The target is fumarase D from Shimwellia blattae.

Target sequence: MAEKYVTLSSSEKGGHMDYRNHPLFPEMCRVIGQVVLEIHEFGLAPKSLVIAGMLRTTLAGKQHQLAPETRAAMEMAITLMAPPPDEAP

Starting binder sequence: QEESAEEDARAEKIIKKLRFIIDIAEELAEEGPDPEEVLTFLRQAFKYLKKLIKAKKASERIIKRLFSEEHLERLEKRIEILEEKIQEQ

The predicted pose of the binder on its target:
């Protein structure tokens, strides 16, 4: 049995995002957690739409100052916290 | 009183973050998908800002630079207008 056993990557062809297995999952958790803690400092409940909005505005304002993996993690977090409207079941 | 300069710098950073959060919540309440939940958040954030002003946690100069009295009045009126729109729909 050769080390060409890479069938795990094919399970991601289904189009459904498995955030827990994504290589950027730790960075996504870090950027979400940072935003949650910023909101929490004011005694506010960290609503998903507010988290996504803060990340979206940060991307728009600081895109050139962010590492590529951090930008990708923020985009992934925005999709998770504020998914686009979708009529599919 | 050399510590009062450090307290002012910390207070300015905190109030800038609160201004950022309020701006995001205001935008979401006006144009976002779930304005009712965000308006509750926005009102709580505005209440927290008023507490900071009343307790004089930052110098009056810093507060006036970041939140003029005209700005605070405009924000309060906008919250009321948005709440009325939600009740109509």
């Amino acid at each position: 049995m050769a080390e060409k056993y890479v069938t795990l990557s094919s399970s991601e062809k289904g189009g459904h995002m498995d955030y827990r297995n994504h290589p950027l999952f730790p960075e996504m958790c870090r950027v979400i957690g940072q935003v949650v803690l910023e909101i929490h400092e004011f005694g506010l409940a960290p609503k998903s739409l507010v988290i996504a909005g803060m990340l979206r505005t940060t991307l728009a304002g600081k895109q050139h100052q962010l590492a590529p993996e951090t930008r990708a993690a923020m985009e992934m977090a925005i999709t998770l916290m504020a998914p686009p409207p979708d009529e599919a079941p | 009183q050399e510590e009062s300069a450090e307290e002012d710098a910390r207070a300015e950073k905190i109030i800038k973050k609160l201004r950022f959060i309020i701006d995001i919540a205001e935008e979401l309440a006006e144009e976002g998908p779930d304005p009712e939940e965000v308006l509750t958040f926005l009102r709580q954030a505005f209440k927290y800002l008023k507490k900071l002003i009343k307790a004089k946690k930052a110098s009056e100069r810093i507060i006036k630079r970041l939140f003029s009295e005209e700005h605070l009045e405009r924000l309060e009126k906008r919250i009321e207008i948005l709440e009325e729109k939600i009740q109509e729909q």

All structures and outcomes here come from computational prediction, and real binding may differ.

F41V/Y48W appears highly detrimental to predicted binding. In the parent sequence, the best design so far, binder Phe41 on helix 2 lies against target Ile39, Leu44, Ala45, Lys47 and Val50, while binder Tyr48 meets target Phe42. The candidate cannot be placed reliably. Valine probably underfills the first site, though the bulkier tryptophan may also interfere.

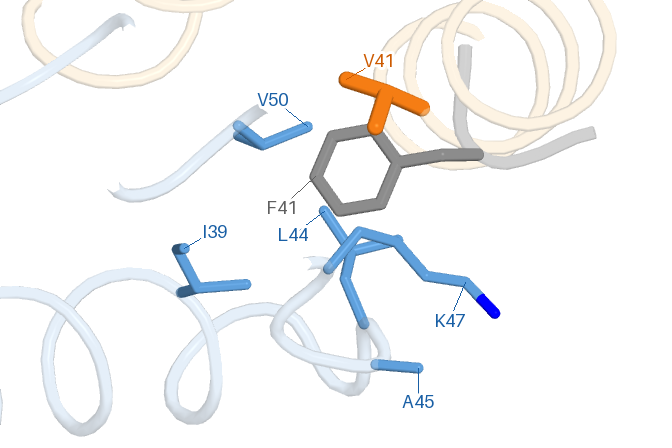
F41V overlaid on the parent pose, with the old side chain gray, the new one orange, and target Ile39, Leu44, Ala45, Lys47 and Val50 blue. In every panel, a dashed line is a polar contact in that particular model; a bond that most other predictions lack is treated as absent in the text.

The E37K/F41V variant shows greatly reduced binding in the model. Its position on the target is uncertain. Besides losing the ring at 41, it replaces binder Glu37, which forms a salt bridge with target Lys47, with a positive residue that could repel that partner.

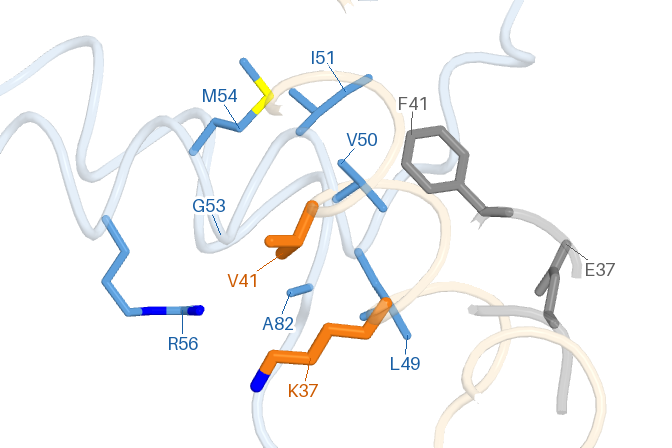
E37K/F41V overlaid on the parent pose, with target residues including Leu49, Val50 and Met54.

For L18Y/L28I, the computed verdict is strongly unfavorable. Both binder leucines belong to helix 1, with Leu18 touching target Phe42 and Leu28 touching target Leu49 and Val50. No dependable complex emerges. Tyrosine adds bulk and isoleucine branches closer to the backbone, so either could spoil a close fit.

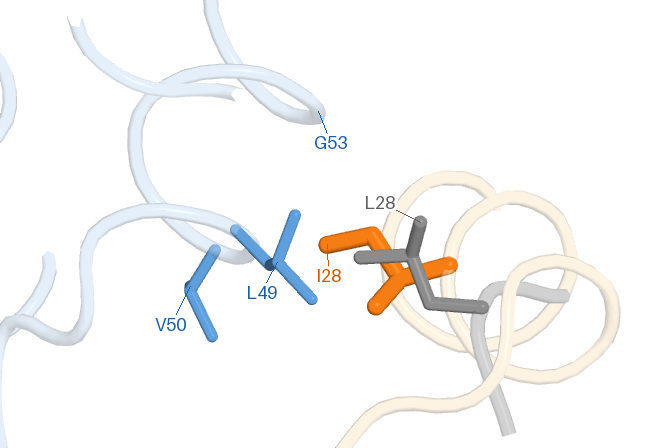
L28I beside target Leu49, Val50 and Gly53.

Predicted affinity for D34N/F41I falls sharply. Binder Asp34, in the loop between helices 1 and 2, only grazes target Leu49, so the loss of Phe41 is the likelier cause. The binding mode is unresolved, suggesting that isoleucine, although hydrophobic, cannot stand in for a broad ring.

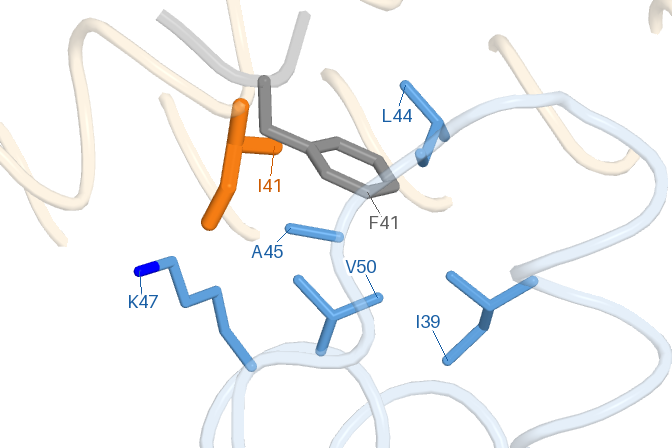
F41I among target Ile39, Leu44, Ala45, Lys47 and Val50.

E37Q/F41K is expected to be very damaging to binding. Glutamine removes the charge that pairs with target Lys47, and lysine brings a positive charge into the largely nonpolar site of binder Phe41. Both are plausible reasons why the model finds no convincing arrangement.

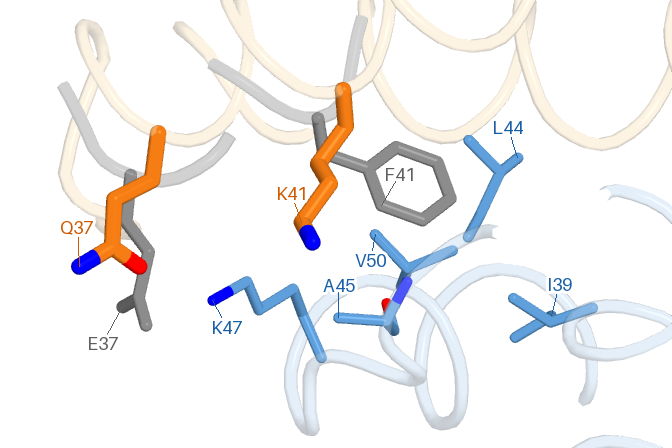
E37Q/F41K overlaid on the parent pose, near target Ile39, Leu44, Lys47 and Val50.

The L18W/F41V variant shows much weaker predicted binding. Tryptophan may crowd target Phe42 where binder Leu18 fits, and the candidate has no trustworthy placement. Every candidate lacking binder Phe41 has fared badly, which points to that ring, although each carries a second swap.

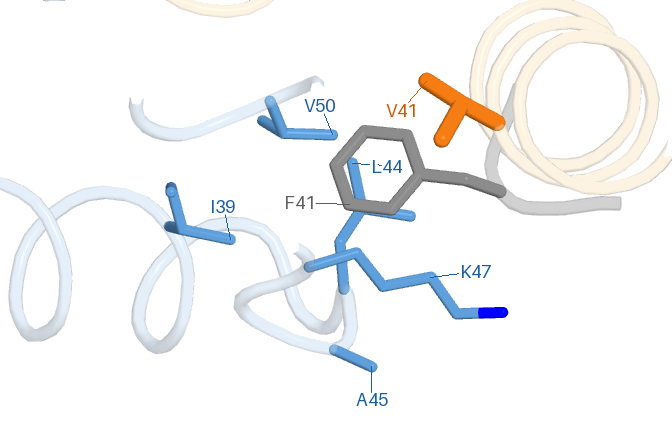
F41V facing target Ile39, Leu44, Ala45, Lys47 and Val50.

The model's call on I14M/I15A is favorable. On helix 1, binder Met14 keeps the contact that Ile14 makes with target Phe42, and position 15 has no consistent target contact before or after. The contacts therefore do not explain the gain, though both new residues generally suit a helix better than isoleucine. This candidate becomes the parent sequence.

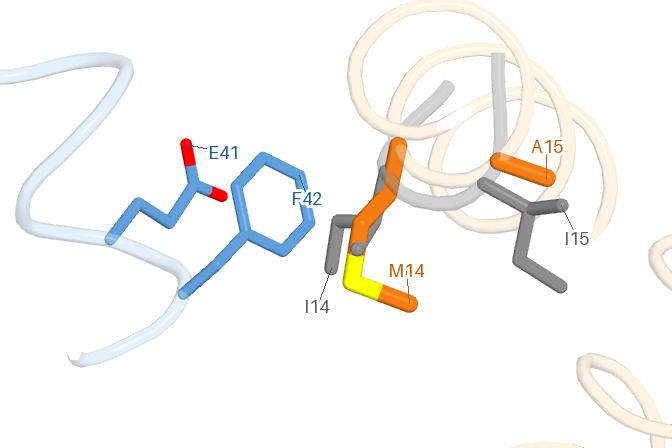
I14M/I15A with target Glu41 and Phe42.

Predicted affinity for I21F/D34H drops steeply. Binder Ile21, on helix 1, nestles among target Ile39, Phe42 and Met54, whereas binder Asp34 is peripheral. The complex becomes uncertain. A rigid ring may fit poorly at 21, but its effect cannot be separated from that of the loop histidine.

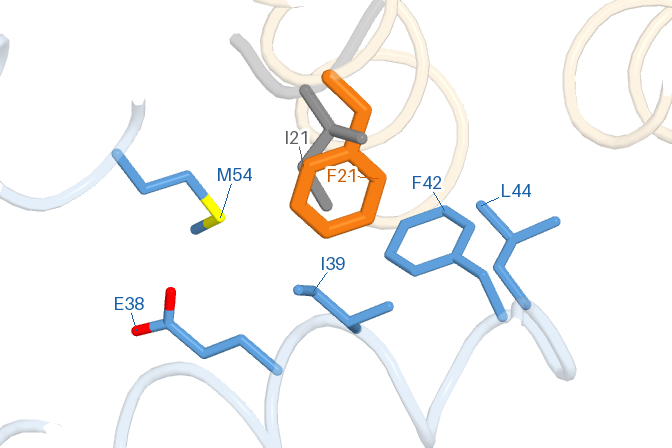
I21F near target Glu38, Ile39, Phe42, Leu44 and Met54.

I21E/L28Q appears very harmful to modelled binding. The swaps put a charge against target Ile39, Phe42 and Met54, and an amide against target Leu49 and Val50. Burying polar groups without partners is costly, which may explain the lack of a credible complex.

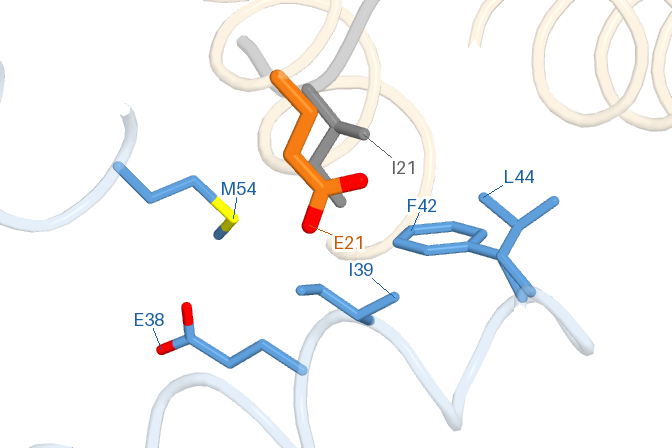
I21E overlaid on the parent pose, near target Ile39, Phe42 and Met54.

The I24M/A45E variant binds far less well in the prediction. Binder Ile24 on helix 1 covers target Gly53 and Met54, and binder Ala45 on helix 2 sits against target Leu44. The new placement is unreliable. Methionine may be too long for the first site, and glutamate too large and polar for the second.

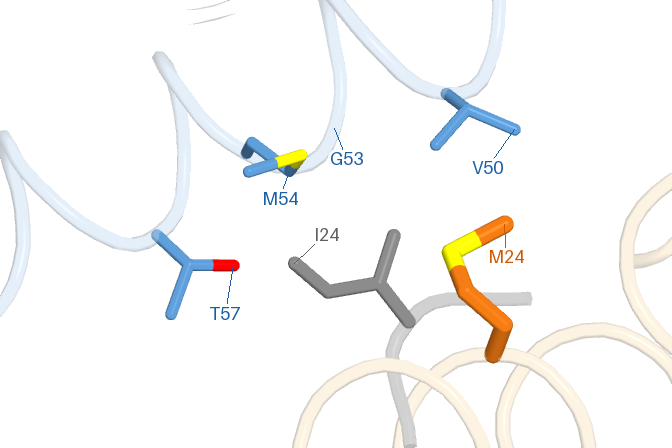
I24M overlaid on the parent pose, beside target Val50, Gly53, Met54 and Thr57.

For L28W/Q44I, the predicted effect is strongly unfavorable. Binder Gln44 on helix 2 only brushes target Leu44, while binder Leu28 rests on target Leu49 and Val50. With no settled pose, the cause is open, but isoleucine, glutamine and tryptophan have now all accompanied losses at 28, suggesting a preference for leucine's shape.

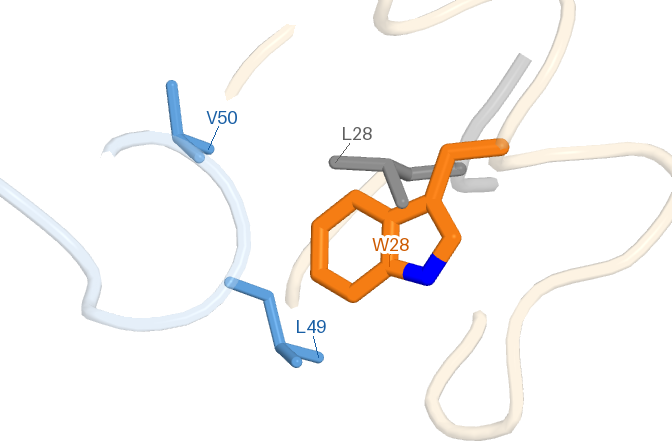
L28W overlaid on the parent pose, next to target Leu49 and Val50.

Computed affinity for F20V/I21V goes down substantially. Binder Phe20 on helix 1 lies over target Met54 and Thr57, next to the site of binder Ile21. Shrinking both probably strips away too much hydrophobic surface, and the model no longer docks the binder with any certainty.

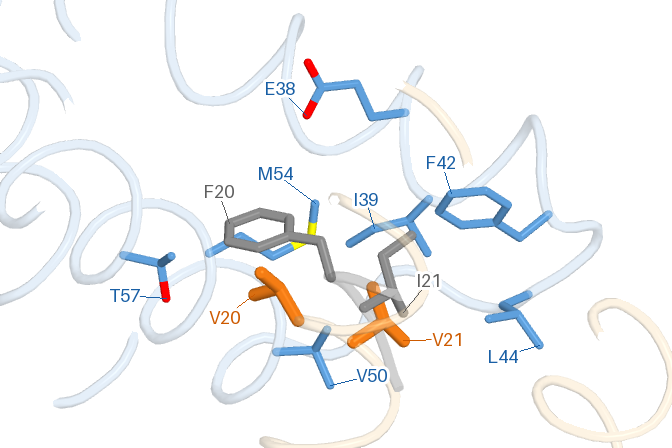
F20V/I21V with target residues including Ile39, Phe42, Met54 and Thr57.

K17L/E37Q looks severely detrimental to predicted binding. Binder Lys17 on helix 1 leans on target Phe42, and binder Glu37 now only skims target Lys47. The candidate has no dependable pose. Losing these charges may matter at the interface or within the binder, but the contacts give no clear explanation.

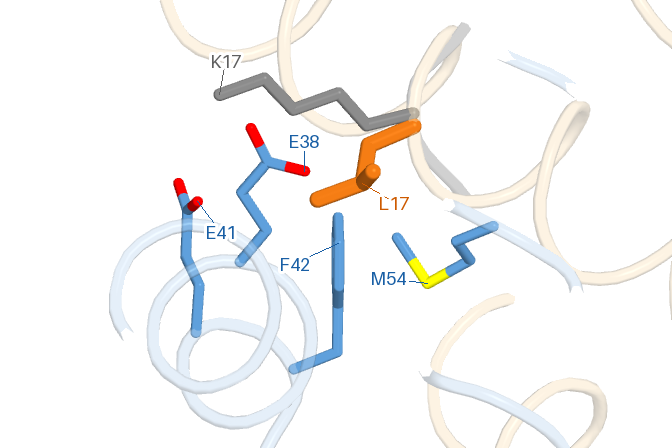
K17L overlaid on the parent pose, near target Glu38, Glu41, Phe42 and Met54.

The L18G/A45I variant shows a large loss of modelled binding. Glycine removes the binder side chain that meets target Phe42 and tends to loosen helices, while isoleucine adds bulk against target Leu44. Either could account for the uncertain placement.

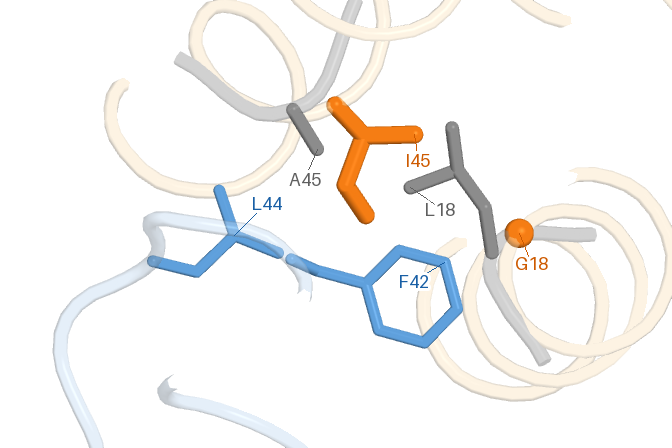
L18G/A45I with target Phe42 and Leu44.

The computed verdict on M14S/I24V is favorable. Binder Ser14 trades the contact with target Phe42 for a hydrogen bond to target Glu41, an acid well suited to a hydroxyl partner. The smaller binder Val24 still covers target Gly53 and Met54, although binder Leu28 loses touch with target Leu49. The hydrogen bond may drive the gain, but neither swap is tested alone. Both pass into the parent sequence.

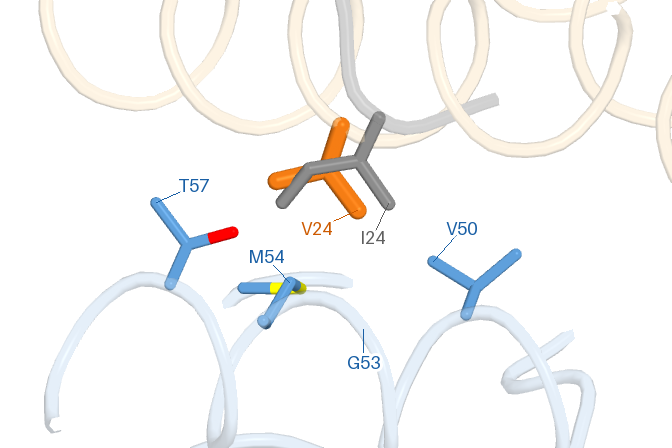
I24V beside target Val50, Gly53, Met54 and Thr57.

Predicted affinity for L18Y/E37L decreases greatly. Binder Glu37 lies against target Lys47 in this parent, and leucine offers that lysine no complementary charge. Tyrosine again displaces binder Leu18 from beside target Phe42. No clear binding mode remains, consistent with the losses accompanying both larger and smaller residues at 18.

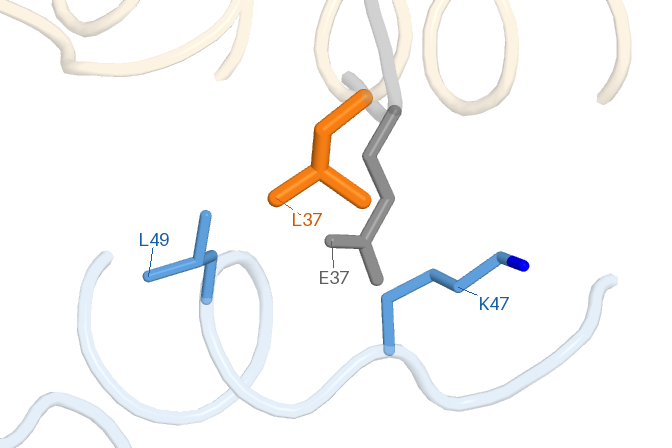
E37L overlaid on the parent pose, near target Lys47 and Leu49.

P33Q/D34H appears beneficial to predicted binding. In the parent's loop, Pro33 touches target Leu49 and Asp34 hardly reaches it. Now binder Gln33 rests against target Asp86 and hydrogen bonds to its backbone. Binder His34 contacts target Leu49, Pro83 and Asp86, hydrogen bonding to the Pro84 backbone and, through both backbone and side chain, to Asp86. Binder Leu28 and Glu37 also gain contact with target Leu49, and binder Gln44 bonds to the backbone of target Ala45.

Replacing an acid with a hydrogen bond donor plausibly suits the target's acidic tail. The result also suggests that I21F was the liability in I21F/D34H, though the glutamine may be needed for histidine to help. This candidate becomes the parent sequence.

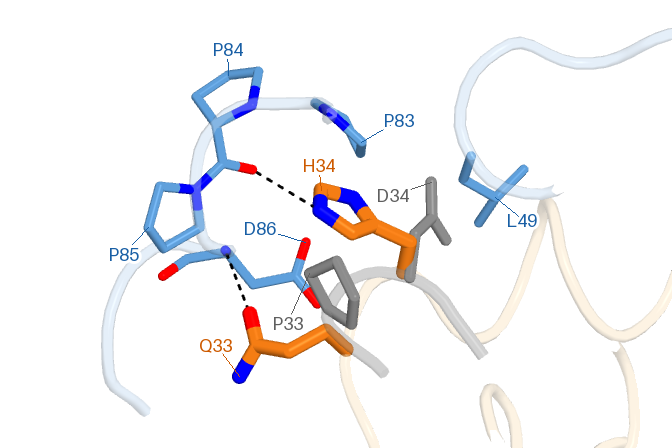
P33Q/D34H with target Leu49, Pro83, Pro84, Pro85 and Asp86.

The V24G/G32H variant shows far poorer binding in the model. Glycine leaves no side chain to cover target Gly53 and Met54. Binder Gly32 makes only glancing contact with target Asp86, but may allow a loop conformation that histidine resists. The resulting complex is too uncertain to distinguish these causes.

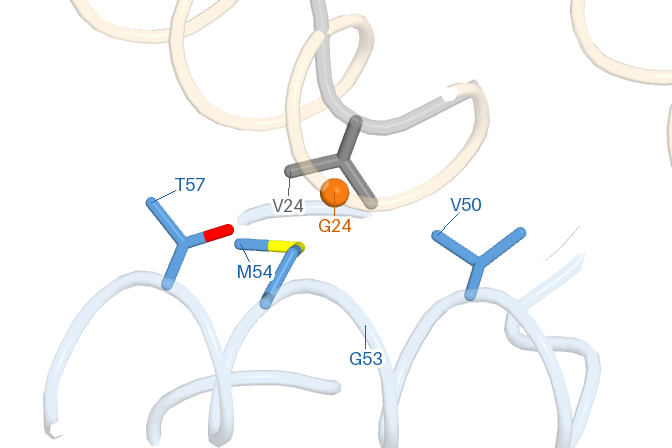
V24G facing target Val50, Gly53, Met54 and Thr57.

For I21F/Y48F, the modelled effect is strongly unfavorable. Binder Phe21 still meets target Ile39, Phe42 and Met54, and binder Phe48 still meets target Phe42. Elsewhere, binder Val24 gains contact with target Thr57, but binder Ser14 loses its bond to target Glu41 and binder Gln33 lets go of target Asp86. The larger residue at 21 may shift the binder enough to break these distant contacts, although the missing tyrosine hydroxyl could contribute.

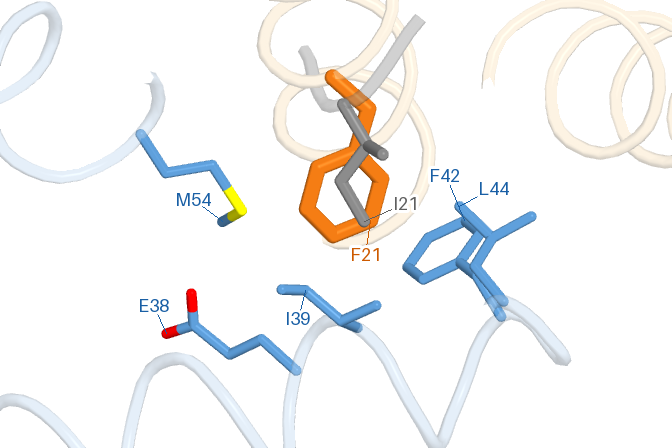
I21F near target Glu38, Ile39, Phe42, Leu44 and Met54.

The best design is thus the P33Q/D34H candidate, which differs from the start by I14S/I15A/I24V/P33Q/D34H. It is predicted to bind far better than the starting binder, and its interface is modelled with confidence.

Final binder sequence: QEESAEEDARAEKSAKKLRFIIDVAEELAEEGQHPEEVLTFLRQAFKYLKKLIKAKKASERIIKRLFSEEHLERLEKRIEILEEKIQEQ

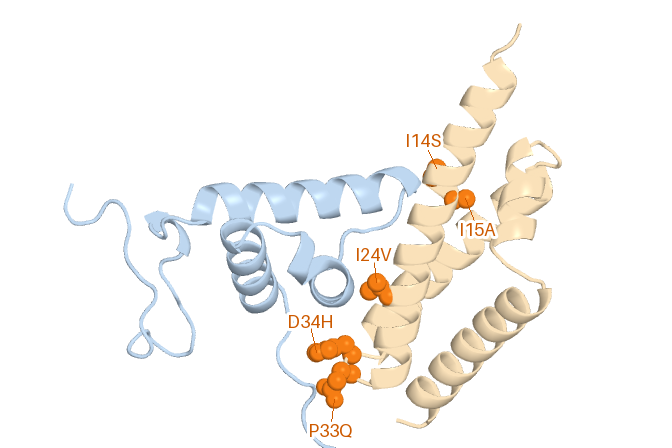
The final complex, with the target pale blue, the binder pale orange, and side chains that differ from the start as orange spheres.

For this target, the predictions favor a closely fitted hydrophobic center with polar contacts at its edges. Binder Phe41 supplies a broad ring against target Ile39, Leu44 and Val50, and binder Ile21 a branched aliphatic group against target Ile39, Phe42 and Met54. Binder Lys17, Leu18 and Tyr48 surround target Phe42, while binder Phe20 covers target Met54 and Thr57. The binder also does best with a compact valine at 24 over target Gly53, leucine at 28 against target Leu49 and Val50, and a small alanine at 45 against target Leu44.

At the edges, the favored binder residues are hydrogen bond donors: serine at 14 for target Glu41, glutamine at 44 for the backbone of target Ala45, and glutamine and histidine at 33 and 34 for the target tail around Asp86. Binder Glu37 is worth keeping, although its initial salt bridge does not persist. Since the swaps come in pairs, these preferences remain inferences. The predictions argue against losing the ring at 41, adding large aromatics at 18, 21 or 28, burying charge in the hydrophobic center, and putting glycine at the binder's helical contact positions.